The target is beta-hydroxyacyl-(acyl-carrier-protein) dehydratase FabA/FabZ from Planctomycetota.

Target sequence: MRWFWIDRFIEFERGRRAVALKCVSMAEEQIDDYCPGNPFMPHSLIIEGLAQTAGLLIGESGGFEARVVLAKVSKAVFHRMAMPGDQLRYTAALQSVSKDGAIANCTSHIGDQLQAEVDLMFAFLDDRFPSGPLFEPAEFVVLCHSFGMYDVGKTETGEPIQLPKFYQDAQTAALATYSEERPKSSVVVEPSATTAGASSSS

Starting nanobody, numbered sequentially along the chain: QVKLEESGGGLVQAGGSLRLSCAASGRSVNFFTNGWFRQTPGKERELVAAIKIIGGKTHYADSVKGRFTISRDNAKSTVYLQMNSLKPEDTAVYYCAAKSGGSEEYYWGPGTQVTVSS

The predicted pose of the binder on its target:
């Protein structure tokens, strides 16, 4: 199972903030696990969606030089439940960065109503924490691309964030192969993004 | 708008020391790479020192190694260049520079004059 708790980015400002959406659907398995006739999005999975929003912001802003992992939830205040049919709007603001980690201040809204306030502390896993290849930058790029970040992302100077060349080259080669060997089936096997690429979920 | 602003430049005798500071004002942006560059008239800007925030890794031009130290105060988001054992050839306009890891271009301050008299 993929561990995606955001649907897409609608704003992304390198070094500063990001905004992502999560639509709550009755078809999602976590909705059925609680109380029949009383479906809702669990608060812990809202925190996970906020962590993925902030973690990808921090990761991209740092140039994907280290794996970004959630270290602590230092504040979590929920003002209302999220239910099927709601659209959660996650805002993550990068408060500070140090050599060892980062702090993000996050909110969740449904329309104009504040739904949650969550403060997150992230740690950097770099070459000081060896355990094989520490992280693969390509995995973060795939996640950012899948979430539409490159359609909306802006640099510190307001220029569009460019999709890295290595990913463009891989994408071009894959499209050429697909066009030549177009399968009758649309089944595609992709790397798991929930463990290695979704830094906010760790 | 983000503005980078250098301070601490001036006139100093050879063998002396100066400490340059760079602060950001305006829109709050967290830069992940900071640097100092210098330029003498008629020459290209040259990298003097850089620091990557993640891991705290530093880099120095060979001409300043052992004499200059770059550092950052995370609480103030201020970058420093400690310049010791100054030589007349260190005379230049010094520029603060910053970027995120994914950017190819630095964001620049207006520069501060450093003059080392012999």

Every structure and every effect on binding described here comes from computation, not from an experiment.

Step 1 is N30T in the binder's CDR1. Asn30 hydrogen bonds to the backbone of target Gly15 and Leu94, and rests against Leu94 and Val97. The variant's predicted affinity sinks far below that of the starting sequence, which remains the working design. Thr30 cannot be placed reliably, but its shorter, branched side chain may fail to reach what asparagine reaches.

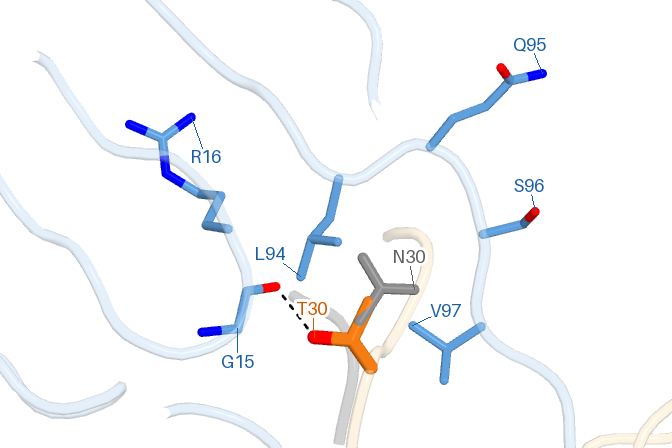
N30T near target Gly15 and Leu94 to Val97, with the old side chain gray, the new one orange and target residues blue. These views use one predicted model apiece and draw its polar contacts as dashes; the description keeps to bonds found in a majority of the models.

Step 2 tries S100R in CDR3, where Ser100 lies against target Arg14 and makes a backbone hydrogen bond to Glu156. Against the working design, this variant is predicted to bind more weakly. Its geometry is uncertain, though a long cation beside target Arg14 could bring both crowding and repulsion.

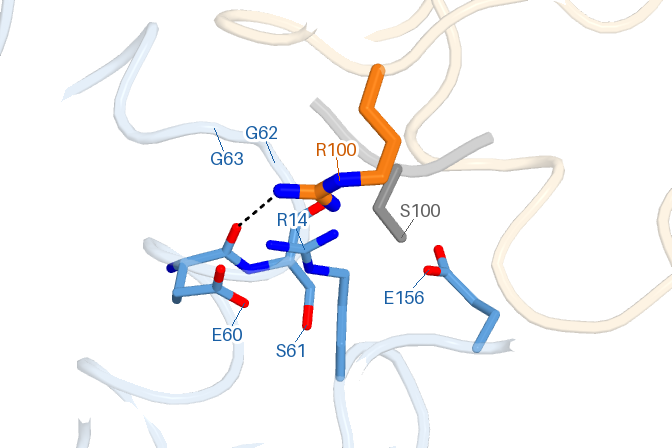
S100R beside target Arg14, Glu60, Ser61 and Glu156.

Step 3, N30S, returns to the asparagine that links target Gly15 with Leu94 and Val97. It is flagged as much looser than the working design in the prediction. No dependable bound structure emerges. Serine is unbranched and fares like threonine, so lost reach seems a better explanation than branching.

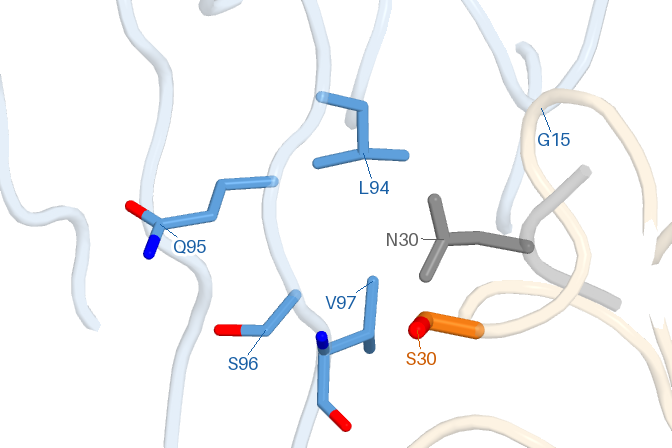
N30S laid onto the earlier design's pose, near target Gly15, Leu94 and Val97.

Step 4 combines F32N/I53T. Phe32 in CDR1 touches target Ser61, Gly62, Leu94 and Val97, while Ile53 in CDR2 meets Val97 and Ser98. As a result of the pair, computed affinity drops sharply. The new contacts are unresolved. Both substitutions put polar groups where hydrophobic ones covered target Val97, a plausible cost that cannot be assigned to either alone.

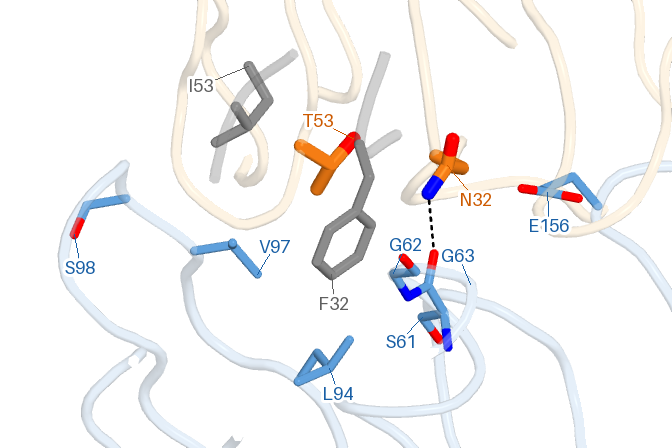
F32N/I53T with target Ser61, Gly62, Leu94, Val97 and Ser98.

Step 5 is S28R/F32L. Binder Ser28 only grazes target Arg16, whereas Phe32 sits between the helix ending at target Gly62 and the strand carrying Val97. Predicted affinity falls far below that of the working design. With no trustworthy pose, the cause stays open: leucine may fill the ring's space poorly, or the new arginine may be repelled by target Arg14 and Arg16.

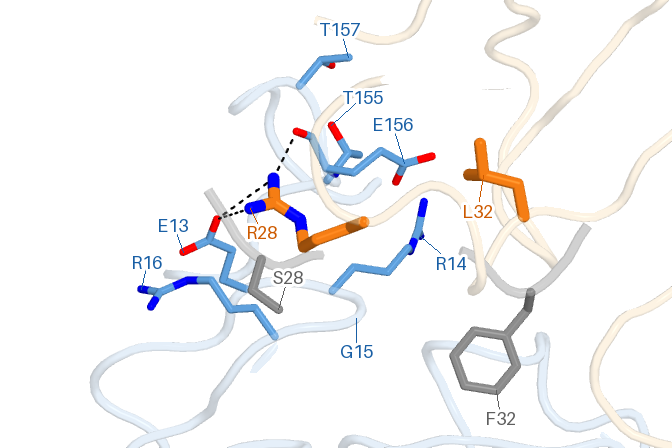
S28R/F32L with target Glu13, Arg14, Arg16 and Glu156.

Step 6 tests G55W in CDR2, where Gly55 shares a backbone hydrogen bond with target Lys99. Variant and working design are predicted to bind about equally, so glycine stays. Trp55 keeps that bond and spreads over target Ala66, Phe124, Leu125 and Asp126. Binder Ile54 gains target Ala66, Ser100 gains a backbone bond to target Arg14, and Val29 loses target Gly15. There is evidently room for a large ring, but the contacts do not explain why it earns nothing.

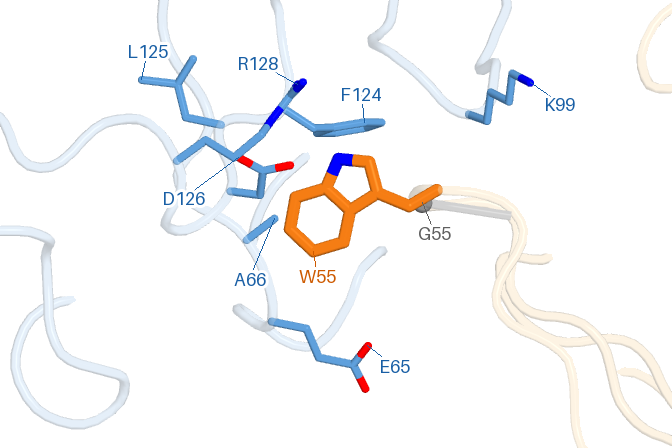
G55W among target Ala66, Lys99, Phe124, Leu125 and Asp126.

Step 7 makes S103Y/Y107H in CDR3. Ser103 hydrogen bonds to target Arg14, and Tyr107 leans on target Thr157. The prediction marks this pair as looser than the working design. Its binding mode is unclear. Losing the serine's bond or forcing in a ring could be responsible, as could the more polar histidine.

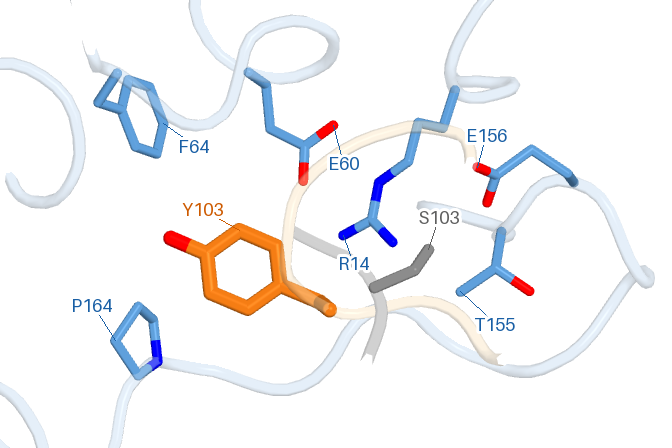
S103Y laid onto the earlier design's pose, near target Arg14, Glu60, Phe64 and Glu156.

Step 8 is R27Q/F32H. Binder Arg27 forms a salt bridge with target Glu13 while lying against the like-charged Arg16, and Phe32 covers target Ser61, Gly62, Leu94 and Val97. With these substitutions, modelled affinity decreases greatly. Neither new side chain can be located with confidence. Glutamine cannot form the salt bridge, and histidine is more polar than phenylalanine, so either may contribute.

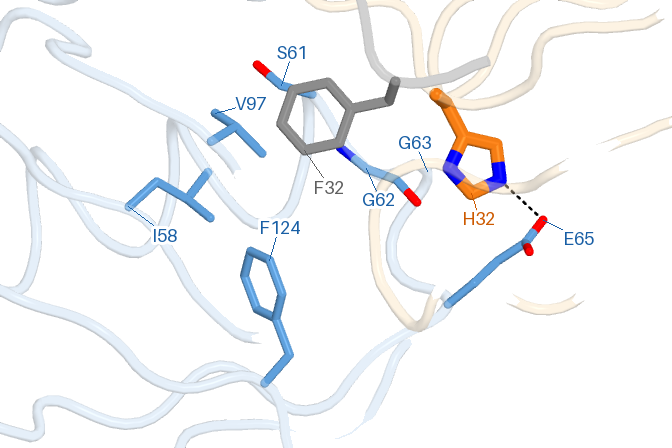
F32H near target Ile58, Ser61, Gly62 and Val97.

Step 9 brings N30F/Y107L, replacing the asparagine bonded to the backbone of target Gly15 and Leu94 and the tyrosine beside target Thr157. Predicted affinity rises above that of the working design, and both substitutions are carried forward. Phe30 keeps the main-chain bond to target Gly15 and lies along Leu94, Gln95, Ser96 and Val97, while Leu107 still meets target Thr157. Binder Val29 and Ile54 gain target Arg16 and Ala66 respectively, and Phe32 loses target Leu94. Broader coverage of the strand probably outweighs the lost side-chain hydrogen bonds, although the leucine may share the credit.

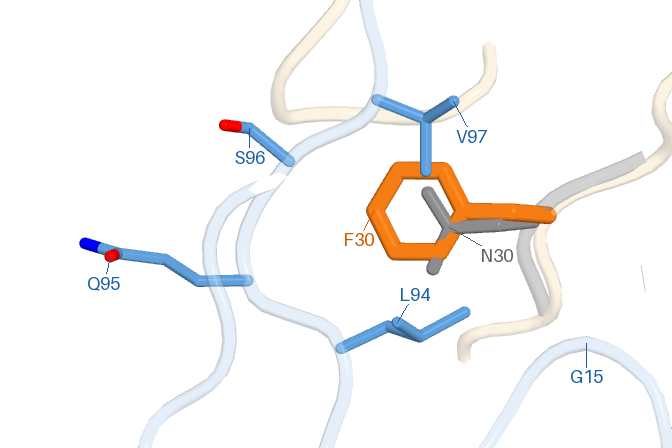
N30F with target Gly15, Leu94, Gln95, Ser96 and Val97.

Step 10, I53V, trims one carbon from the binder side chain touching target Val97 and Ser98. Compared with the new working design, the variant is predicted to bind far more weakly. Val53 hardly reaches target Val97, Ser98 or Lys99, and CDR1 rearranges. Binder Phe30 loses its bond to target Gly15, Val29 leaves target Gly15 and Arg16, and Phe31 picks up target Ser61, Gly62 and Val97. The loss may reflect this shifted pose more than the missing carbon itself.

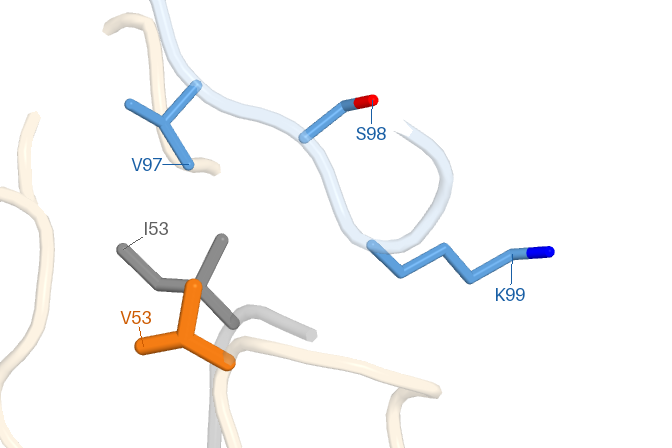
I53V beside target Val97, Ser98 and Lys99.

Step 11 is S28T, at a binder serine that only brushes target Gly15 and Arg16. It registers as tighter in the prediction and becomes the working design. Thr28 is just as peripheral, and binder Val29 loses its contact with target Arg16. The contacts do not account for the gain, though a branched side chain might steady the loop.

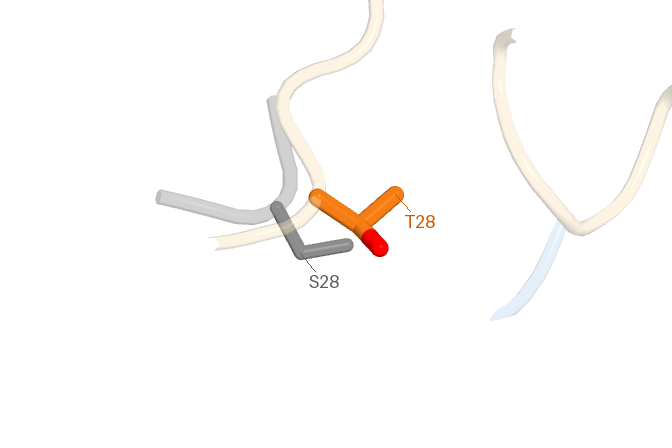
S28T, with no target residue close enough to be drawn.

Step 12 tries F30H/F31Y. Binder Phe30 covers target Leu94 through Val97, and Phe31 touches target Glu156. As a result, expected affinity decreases steeply. His30 keeps the bond to target Gly15 and adds hydrogen bonds to the backbone of Leu94 and Gln95, while Tyr31 stays on target Glu156. However, binder Ile54 loses target Ala66, and framework Asn74 loses its backbone bond and packing with target Val97. The new bonds may not repay the cost of burying a polar ring, but the tyrosine could also be at fault.

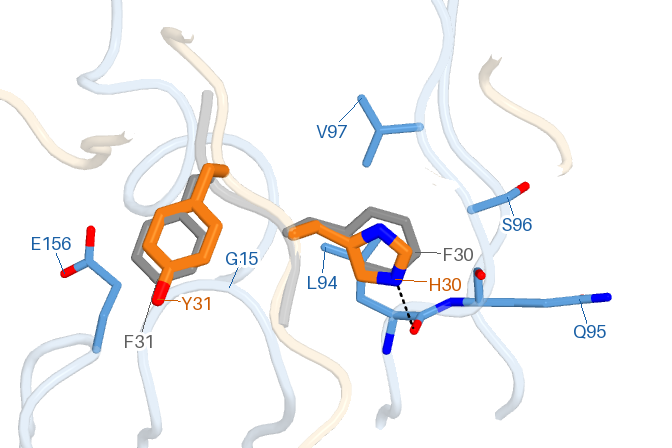
F30H/F31Y with target Gly15, Leu94 to Val97, and Glu156.

Step 13 is G56N/S100T. Binder Gly56 skims target Lys99, while Ser100 lies against target Arg14 and now hydrogen bonds to both Arg14 and Glu156. The variant's predicted affinity sinks below that of the working design. Asn56 contacts target Lys99, and Thr100 touches target Arg14 and Glu156, with a backbone bond to Glu156 but none to Arg14. Binder Val29 loses target Glu156, and Asn74 loses its bond to target Val97 and its contact with Ser98. Added bulk at either site may nudge the binder out of position.

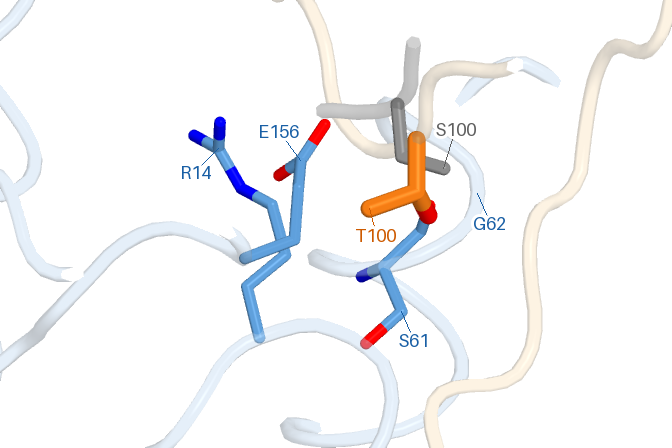
S100T near target Arg14, Ser61, Gly62 and Glu156.

Step 14 pairs F32Y/G101M. Binder Phe32 meets target Ser61, Gly62 and Val97, and Gly101 uses its backbone to bond with target Arg14 and Ser61. Set against the working design, the variant binds far more weakly in the calculation. No reliable pose is available, but both sites lie close to the target backbone, where an added hydroxyl or a whole methionine side chain may not fit.

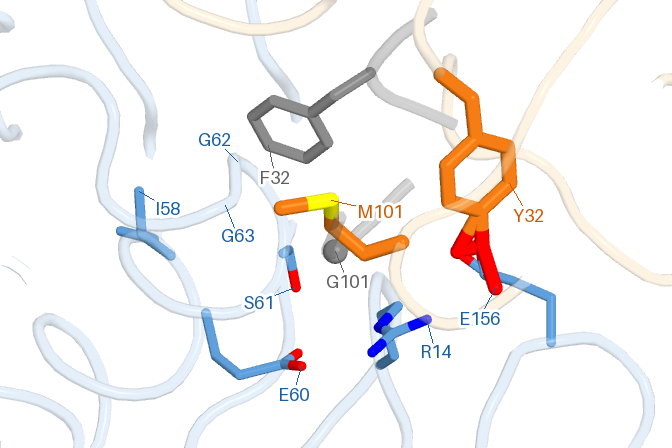
F32Y/G101M with target Arg14, Ile58, Ser61 and Gly62.

Step 15 is I53V/S100G. Binder Ile53 touches target Val97 and Ser98, and Ser100 bonds to target Arg14 and Glu156. The prediction flags this pair as tighter than the working design, and both substitutions are kept. Val53 holds on to target Val97, Gly100 makes a backbone bond to target Glu156, and Phe30 now also nestles against target Gly15. Since I53V alone fares badly in step 10, glycine may let CDR3 settle in a way that accommodates valine. Thr28 is also new since then, and S100G is never tested alone, so that reading is tentative.

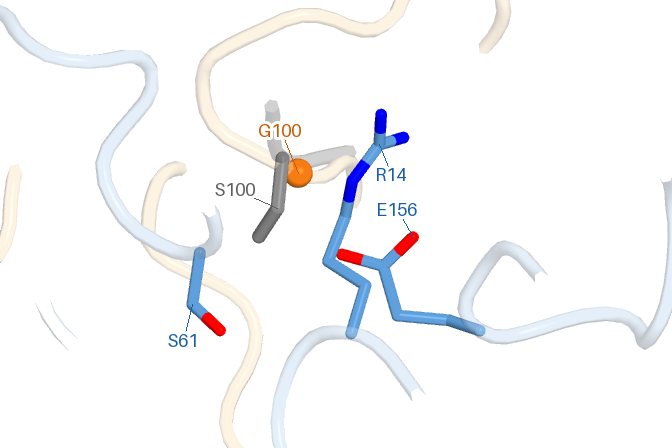
S100G beside target Arg14, Ser61 and Glu156.

The best design overall carries S28T/N30F/I53V/S100G/Y107L and is predicted to bind far more tightly than the start.

Final sequence: QVKLEESGGGLVQAGGSLRLSCAASGRTVFFFTNGWFRQTPGKERELVAAIKVIGGKTHYADSVKGRFTISRDNAKSTVYLQMNSLKPEDTAVYYCAAKGGGSEEYLWGPGTQVTVSS

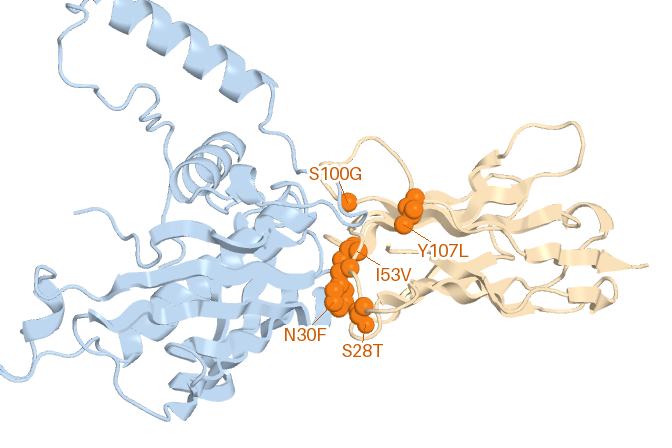
The whole final complex, with the target pale blue, the binder pale orange and side chains that differ from the start as orange spheres.

For this target, the predictions favor hydrophobic cover on the strand around target Val97, supplied by binder Phe30, Phe32 and an aliphatic residue at 53. Avoid serine and threonine at 30, and be wary of histidine. Keep Phe32, since every variant replacing it fares much worse, though each carries another substitution too. Valine at 53 is favored only in the design that also has Thr28 and Gly100.

The predictions also favor close backbone pairing: binder Phe30 with target Gly15, Gly55 with target Lys99, Asn74 with target Val97, and Gly101 with target Ser61. Binder positions 100 and 101 appear best kept very small, and every variant adding bulk there or at 103 loses ground.

Around this core, the favored design sets Val29 and Phe31 against target Glu156, Leu107 against target Thr157, and Ile54 against target Ala66, Phe124 and Asp126. Binder Lys52 and Lys57 form salt bridges with target Glu65 and Asp127 respectively, and threonine is preferred to serine at 28. Avoid choosing substitutions simply because they add contacts, as neither the large ring at 55 nor the variant with extra hydrogen bonds at 30 improves predicted binding.